# Redesigning a minibinder against a PIN domain nuclease

The target was a PIN domain nuclease from Cytophagales, a component of a toxin-antitoxin system.

Target sequence: MTYLLDTHTLIWALTDFEKLPINVQQILENKSNAIVVSALSFWEMSIKRSIQKLDLNGADPEDFVLAALKSDFNILPLSYELCSSFHKLSATHHKDPFDRMLIWQALRQKCSLITIDKNIRKYTSEGLQVVW

Starting binder sequence: SSFGFDLKDIKNLDEAVAAFDALMVAYAFFLQNGGANDPEMQKAYEEELIALMQLVEEYKEEEEEEEEEEEQ

A model of the two together, with the target as the first chain:
């Protein structure tokens, strides 16, 4: 199975693994699963930390890139084709741009999105698979 | 701004999100077309994206306050 982490889950996976639900911990520890991280998450870290809207637990966004690679997470690049097509996602929910782009990436690449966010769960009506 | 818009012309959350989305698409195209060789322009994109995200967060807070008042 292929699982995309949202930004909050990524941060916890790398800094506070024991705070994740046990089923999420088991997914991340299972070597047969592909764990995917979007380049969008590192963008979100950089931008939102600079405006004090995301807590990185004292680390820099670059530290999270290195830790993700060290954890054998697969980092997906942000492609022009992905960004230019995301207008096809319904805009019925008032959502942060990063959330909408992560949802779109999960849909296009047929990943299950690991997230606690209740507003993202509303996109299961659009075919999004969500885990928490 | 260097990108042909003025932040004070953005009046609500929908406009702020649309502006951010448009600049992100432009930046993705920039990176795929040799942008790594132009660090000054890369920095300009990043600074503008930060400013737009600040505005997005400010309008999100305003909408949350309006929703709370309506529920009372």
């Amino acid at each position: 199975m292929t699982y995309l982490l949202d930004t909050h889950t990524l941060i916890w996976a790398l800094t506070d693994f024991e705070k994740l639900p046990i089923n999420v911990q088991q997914i991340l520890e299972n070597k047969s699963n592909a764990i995917v991280v979007s380049a969008l998450s590192f963008w979100e870290m950089s931008i939102k930390r600079s405006i004090q809207k995301l807590d990185l637990n004292g680390a820099d966004p670059e530290d999270f890139v290195l830790a993700a690679l060290k954890s054998d997470f697969n980092i997906l690049p942000l492609s022009y084709e992905l960004c230019s097509s995301f207008h096809k996602l319904s805009a019925t929910h008032h959502k942060d741009p990063f959330d909408r782009m992560l949802i779109w990436q999960a849909l296009r690449q047929k990943c299950s999105l690991i997230t606690i966010d209740k507003n993202i769960r509303k996109y299961t009506s659009e075919g999004l698979q969500v885990v928490w | 701004s260097s990108f042909g818009f003025d932040l004070k012309d953005i009046k609500n959350l929908d406009e702020a999100v649309a502006a951010f989305d448009a600049l992100m698409v432009a930046y993705a195209f920039f990176l795929q077309n040799g942008g790594a060789n132009d660090p000054e322009m890369q920095k300009a994109y990043e600074e503008e994206l930060i400013a737009l995200m600040q505005l997005v967060e400010e309008y999100k807070e305003e909408e949350e306050e309006e929703e709370e008042e309506e529920e009372q």

All structures and changes in binding described here were computed predictions, and none was checked by measurement.

## Trial 1: A28V and M53Y

We began with A28V in the binder's first helix and M53Y in its second, a pair computed to be favorable. A28 had touched only the target's C83, whereas valine also reached S79 and Y80. Tyrosine kept methionine's packing against the target's I47, K48, I51, P97 and F98, and added a hydrogen bond to D96. Either gain might have mattered, and both substitutions were carried forward.

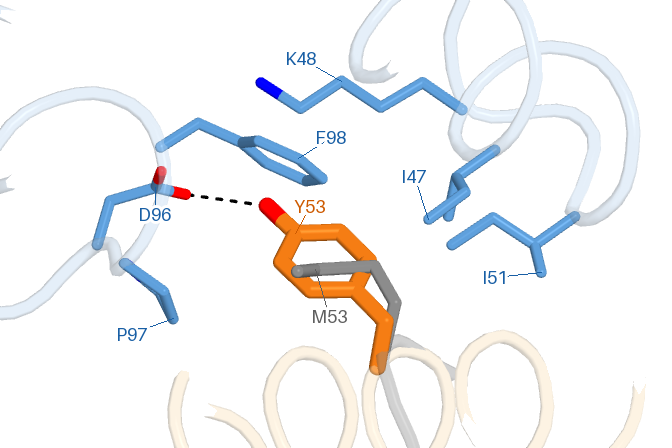
M53Y beside target I47, K48, I51, D96, P97 and F98, with the old side chain gray, the new one orange and target residues blue. These views use one predicted model apiece and draw its polar contacts as dashes; only those that persist from model to model count as bonds in the text.

## Trial 2: D21E and Q54A

Next came D21E and Q54A, computed to be strongly favorable. In the preceding design, D21 had rested only on the target's F86. Glutamate, one carbon longer, also packed against P97 and R100 and formed a salt bridge with that arginine. Binder position 54 merely grazed the target's I51 before and after, so glutamate's reach seemed the likelier explanation. Both substitutions entered the best design so far.

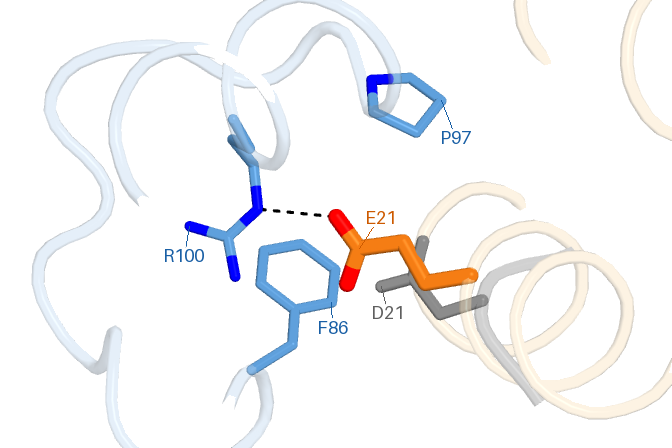
D21E with target F86, P97 and R100.

## Trial 3: E21W, M24V, Q32I and A54S

The combination of E21W, M24V, Q32I and A54S was computed to be strongly unfavorable. The binder could not be placed reliably, leaving us only the old contacts to reason from. Tryptophan could not replace the salt bridge to the target's R100, and valine probably lacked methionine's reach toward W43, F98 and M101. No substitution could be blamed alone, and none was kept.

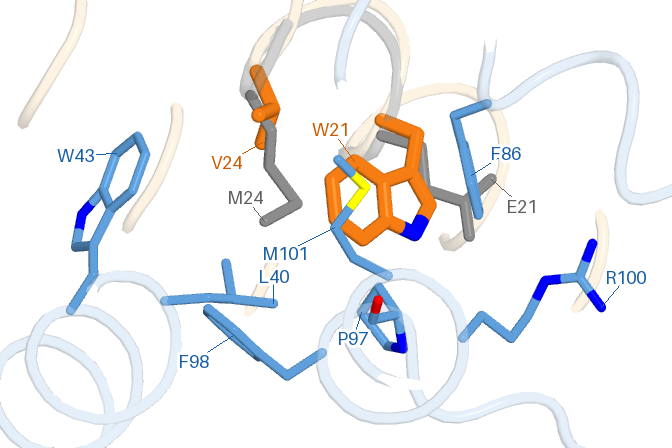
E21W and M24V near target W43, F86, F98, R100 and M101.

## Trial 4: V28F and A54W

V28F with A54W was computed to be unfavorable. Phenylalanine kept valine's contacts with the target's W43, L78 and C83 and added L40, while tryptophan settled against I51. Elsewhere, however, binder Y53 lost its packing on target D96, and binder E57 left target I51. Perhaps the added bulk displaced the second helix. The best design so far stood.

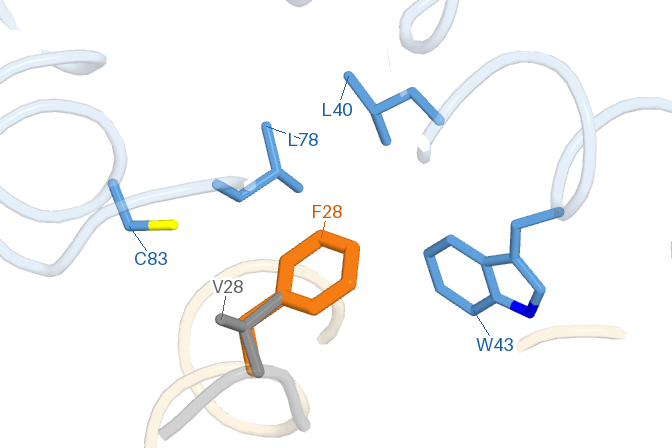
V28F among target L40, W43, L78 and C83.

## Trial 5: V28M and Y53I

Pairing V28M with Y53I was computed to be unfavorable, and both were dropped. Methionine, although longer than valine, lost the target's L78. Isoleucine still packed around the target's I47 and F98 but had no hydroxyl to offer D96. Each substitution thus gave up a contact that could have contributed.

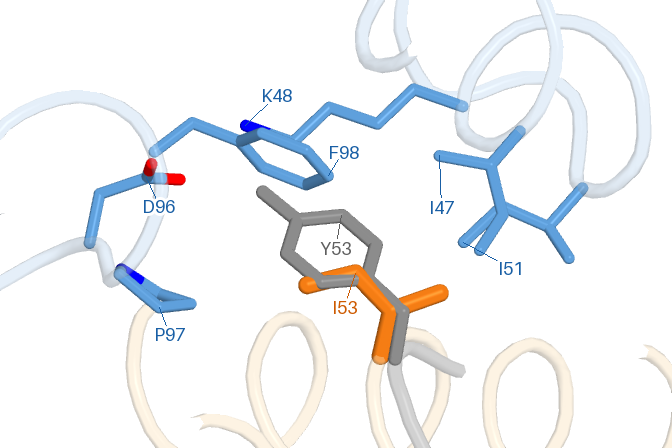
Y53I with target I47, K48, I51, D96, P97 and F98.

## Trial 6: F29Y, Y53F, E57L and E61K

Together, F29Y, Y53F, E57L and E61K were computed to be strongly unfavorable. Binder position 29 kept the target's Y80 but lost C83 and S84, and Y53F removed the hydrogen bond to target D96. Leucine preserved the packing at position 57, while the charge reversal at 61 broke a salt bridge with the target's K53. These losses plausibly added up, and the set was discarded.

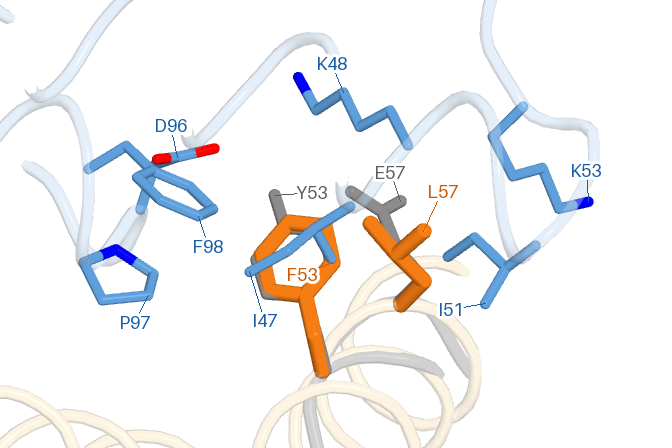
Y53F and E57L near target I47, I51, K53, D96 and F98.

## Trial 7: E21D, V25I, F29L and Y53M

This trial combined E21D, V25I, F29L and Y53M, and was computed to be strongly unfavorable. Returning binder positions 21 and 53 to their starting residues cost the salt bridge to target R100 and the hydrogen bond to target D96. The binder's I25 only skimmed target C83, and L29 retained just Y80. Polar contacts and packing both appeared to suffer, and nothing was carried forward.

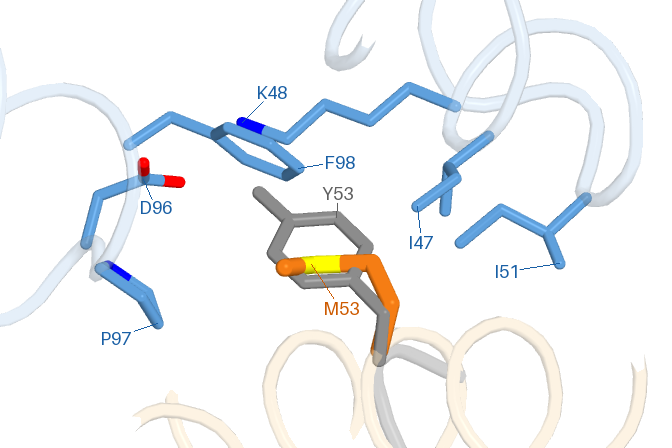
Y53M against target I47, K48, I51, D96, P97 and F98.

## Trial 8: E21D and Y53R

E21D returned alongside Y53R, and the result was computed to be strongly unfavorable. No trustworthy bound arrangement emerged. Aspartate may again have fallen short of the target's R100, and arginine would have brought a charge into the largely nonpolar site beside target K48, but these remained inferences. Neither was kept.

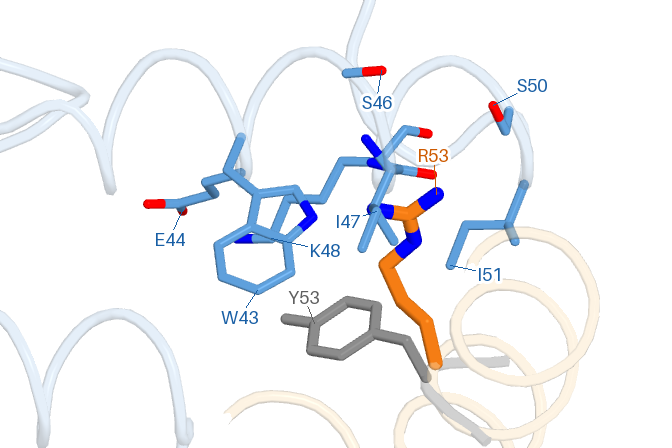
Y53R, laid onto the earlier design's pose, near target W43, E44, I47, K48 and I51.

## Trial 9: N33M and Y53S

With N33M and Y53S, the change was computed to be unfavorable. Methionine gave up asparagine's hydrogen bond to the target's Y80. Serine only brushed the target's I47, K48, I51 and F98 and did not reach D96, suggesting that a hydroxyl here needed the ring to position it. The best design so far was unchanged.

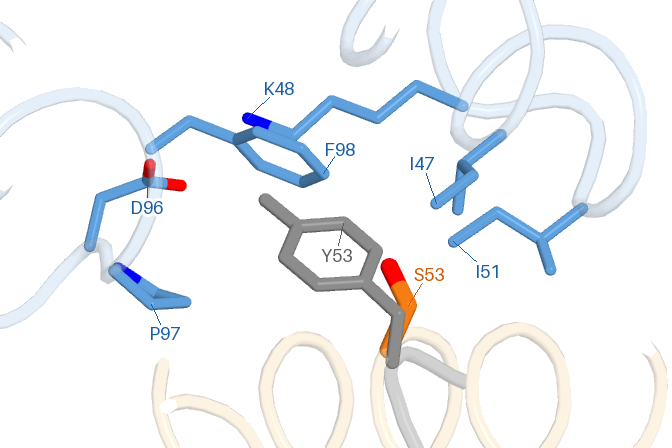
Y53S with target I47, K48, I51, D96, P97 and F98.

## Trial 10: M24F and V25K

The neighboring substitutions M24F and V25K were computed to be unfavorable. Phenylalanine gained the target's L40 and F86 but lost F98, while lysine made only glancing contact with C83 and H87. Binder E21 also stopped packing on target F86 and R100. The ring may have crowded its neighbors, or lysine may have suited valine's spot poorly. Both were set aside.

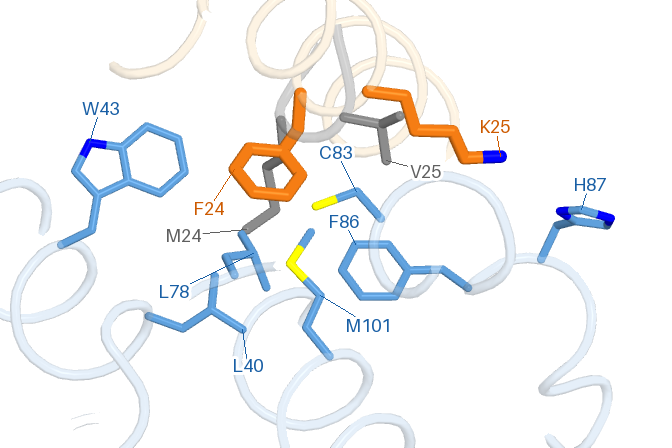
M24F and V25K among target L40, W43, C83, F86, H87 and M101.

## Trial 11: V25K, F29I, Y53F and E57Y

V25K, F29I, Y53F and E57Y were computed to be strongly unfavorable as a group, and were rejected. The modelled complex was too uncertain to interpret. Phenylalanine could not have kept the hydrogen bond to target D96, and the first-helix substitutions may have disturbed packing around target C83.

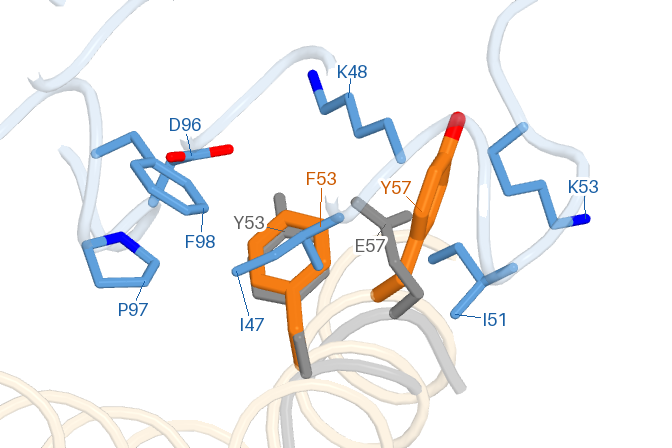
Y53F and E57Y near target I47, I51, K53, D96 and F98.

## Trial 12: N33L and A54M

N33L with A54M was computed to be roughly neutral. Leucine lost the hydrogen bond to the target's Y80, while methionine packed against I51, which alanine had hardly reached. As with tryptophan at position 54, binder E57 lost its own contact with I51. Gains and losses may have cancelled, and the best design so far stayed in place.

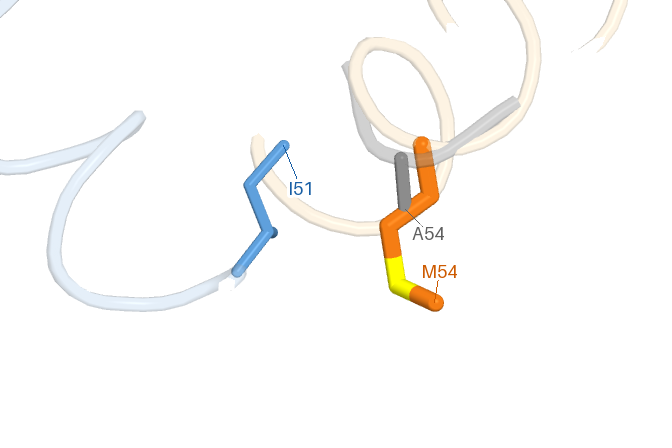
A54M beside target I51.

## Trial 13: L13Y, D14Y, M24V and E57D

Then came L13Y, D14Y, M24V and E57D, computed to be unfavorable. Both tyrosines made hydrogen bonds around the target's K95, and D57 formed a salt bridge with target K53. But D14's salt bridge to K95 disappeared, and valine retained only target W43, losing F98 and M101. The new polar contacts apparently did not repay those losses, and the set was dropped.

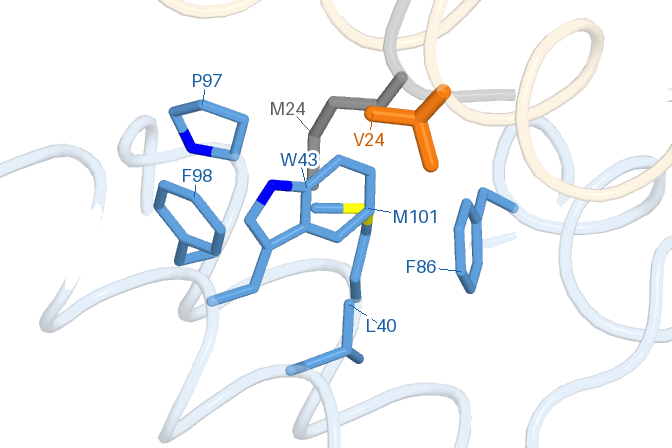
M24V with target L40, W43, F86, P97, F98 and M101.

## Trial 14: V17Q, E21Q, F29K and K60D

Introducing V17Q, E21Q, F29K and K60D was computed to be strongly unfavorable. Binder Q17 traded packing on target P97 for a hydrogen bond to the backbone of K95, and binder K29 held only target Y80. E21Q and K60D removed the salt bridges to target R100 and D96, respectively. Because glutamine matches glutamate in length, this hinted that position 21 needed charge as well as reach. None was retained.

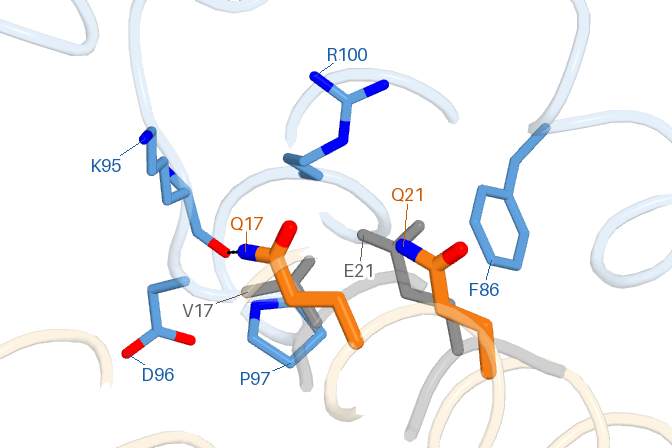
E21Q and V17Q beside target F86, K95, D96, P97 and R100.

## Trial 15: F20L and V25Y

The pair F20L and V25Y was computed to be strongly unfavorable. F20 had spanned the target's I47, P97 and F98, whereas leucine reached only P97. Tyrosine broadened position 25's packing to target Y80 and S84, yet binder Y53 lost its hydrogen bond to target D96. Shrinking one side chain while enlarging another may have shifted the binder, and the pair was discarded.

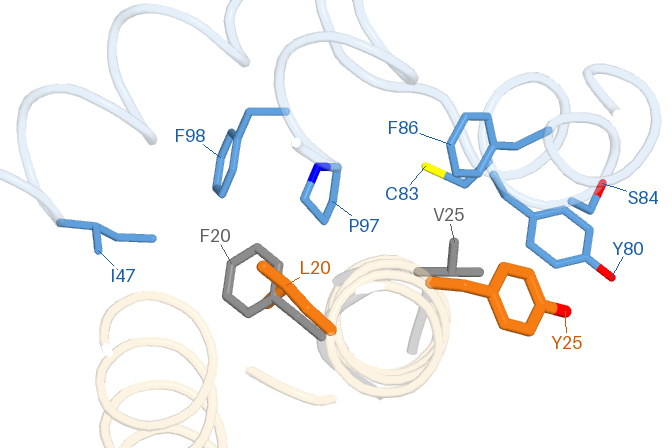
V25Y and F20L among target I47, Y80, C83, S84, P97 and F98.

## Trial 16: S2Q, A26S, Q32I and E69K

Together, S2Q, A26S, Q32I and E69K were computed to be favorable. Of these binder positions, only 32 touched the target consistently. Isoleucine kept the packing on target Y80 and gave up a hydrogen bond to the backbone of L78. A nonpolar side chain may have suited that ring, but the contacts did not clearly explain the gain. All four substitutions joined the best design so far.

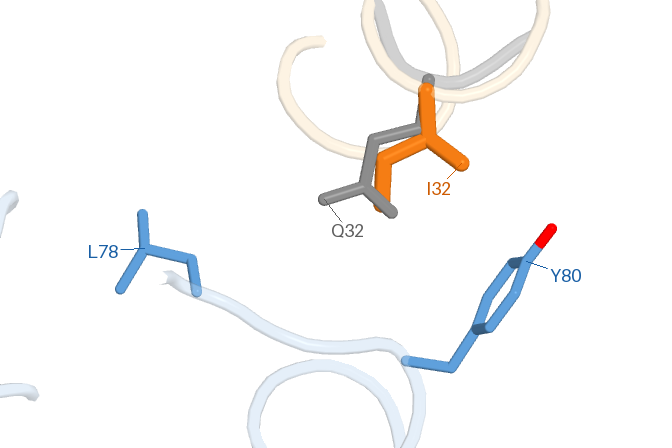
Q32I beside target L78 and Y80.

## Trial 17: M24A, F29Y, Y53L and E63F

M24A, F29Y, Y53L and E63F were computed to be strongly unfavorable in combination. Alanine lost the target's P97, F98 and M101, and leucine lost D96 and P97. Binder Y29 kept its packing and added a hydrogen bond to the backbone of target S84, while F63 found no lasting partner. The losses at 24 and 53 probably dominated, and nothing was kept.

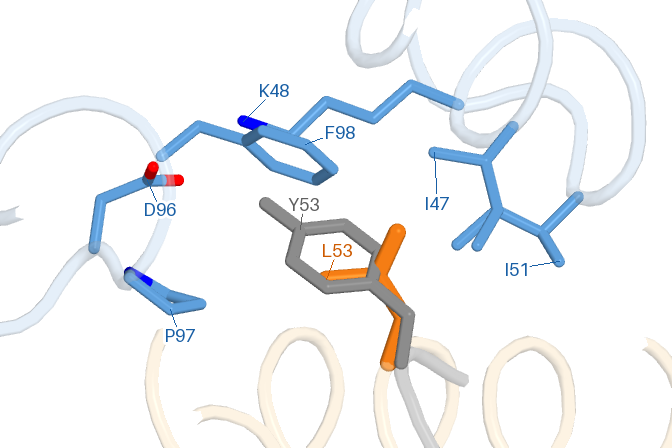
Y53L with target I47, K48, I51, D96, P97 and F98.

## Trial 18: Y53F and E61L

Y53F with E61L was computed to be unfavorable and was not adopted. Phenylalanine preserved the ring's nonpolar packing but lost the hydrogen bond to target D96. Leucine removed the salt bridge to target K53, and binder E57 lost its packing too. Either polar loss could have been responsible, so the hydroxyl's own worth remained unresolved.

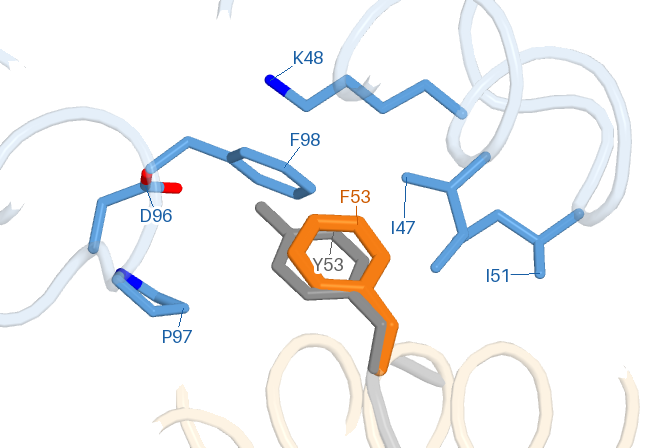
Y53F against target I47, K48, I51, D96, P97 and F98.

## What this target wants from a binder

The best design overall came from trial 16 and carried S2Q, D21E, A26S, A28V, Q32I, M53Y, Q54A and E69K. Relative to the start, it was computed to be strongly favorable.

Final binder sequence: SQFGFDLKDIKNLDEAVAAFEALMVSYVFFLINGGANDPEMQKAYEEELIALYALVEEYKEEEEEEEEKEEQ

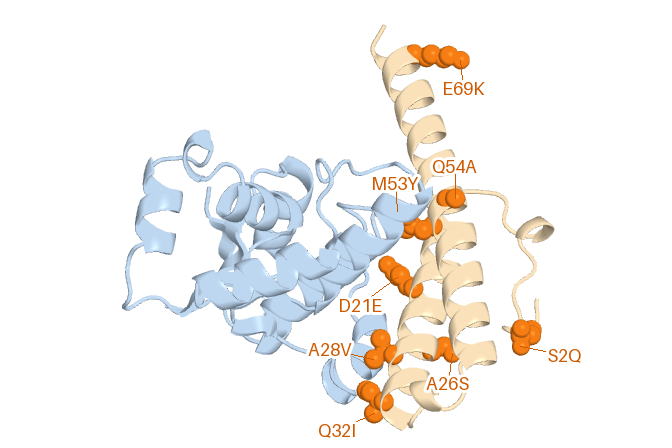
The whole final complex, with the target pale blue, the binder pale orange and side chains that differ from the start as orange spheres.

So what did the predictions favor? Substitutions always came in groups, so each preference was an inference. On the first helix, they favored a nonpolar face: aromatic F20 across target I47, P97 and F98, and flexible M24 reaching target W43, F98 and M101. Compact valines at 25 and 28 met target C83, with F29 and I32 against target Y80.

They also favored well-placed polar groups. Binder E21 had the length and charge to pair with target R100, and binder Y53 combined broad ring packing with a hydrogen bond to target D96. The binder's D14, K60 and E61 complemented the target's K95, D96 and K53, respectively.

The predictions argued against replacing Y53, shrinking F20 or M24, shortening or neutralizing E21, and reversing the charges at 60 or 61. Nor did designs with larger side chains at 25 or 28 fare well: where those gained contacts, others were lost elsewhere in the interface.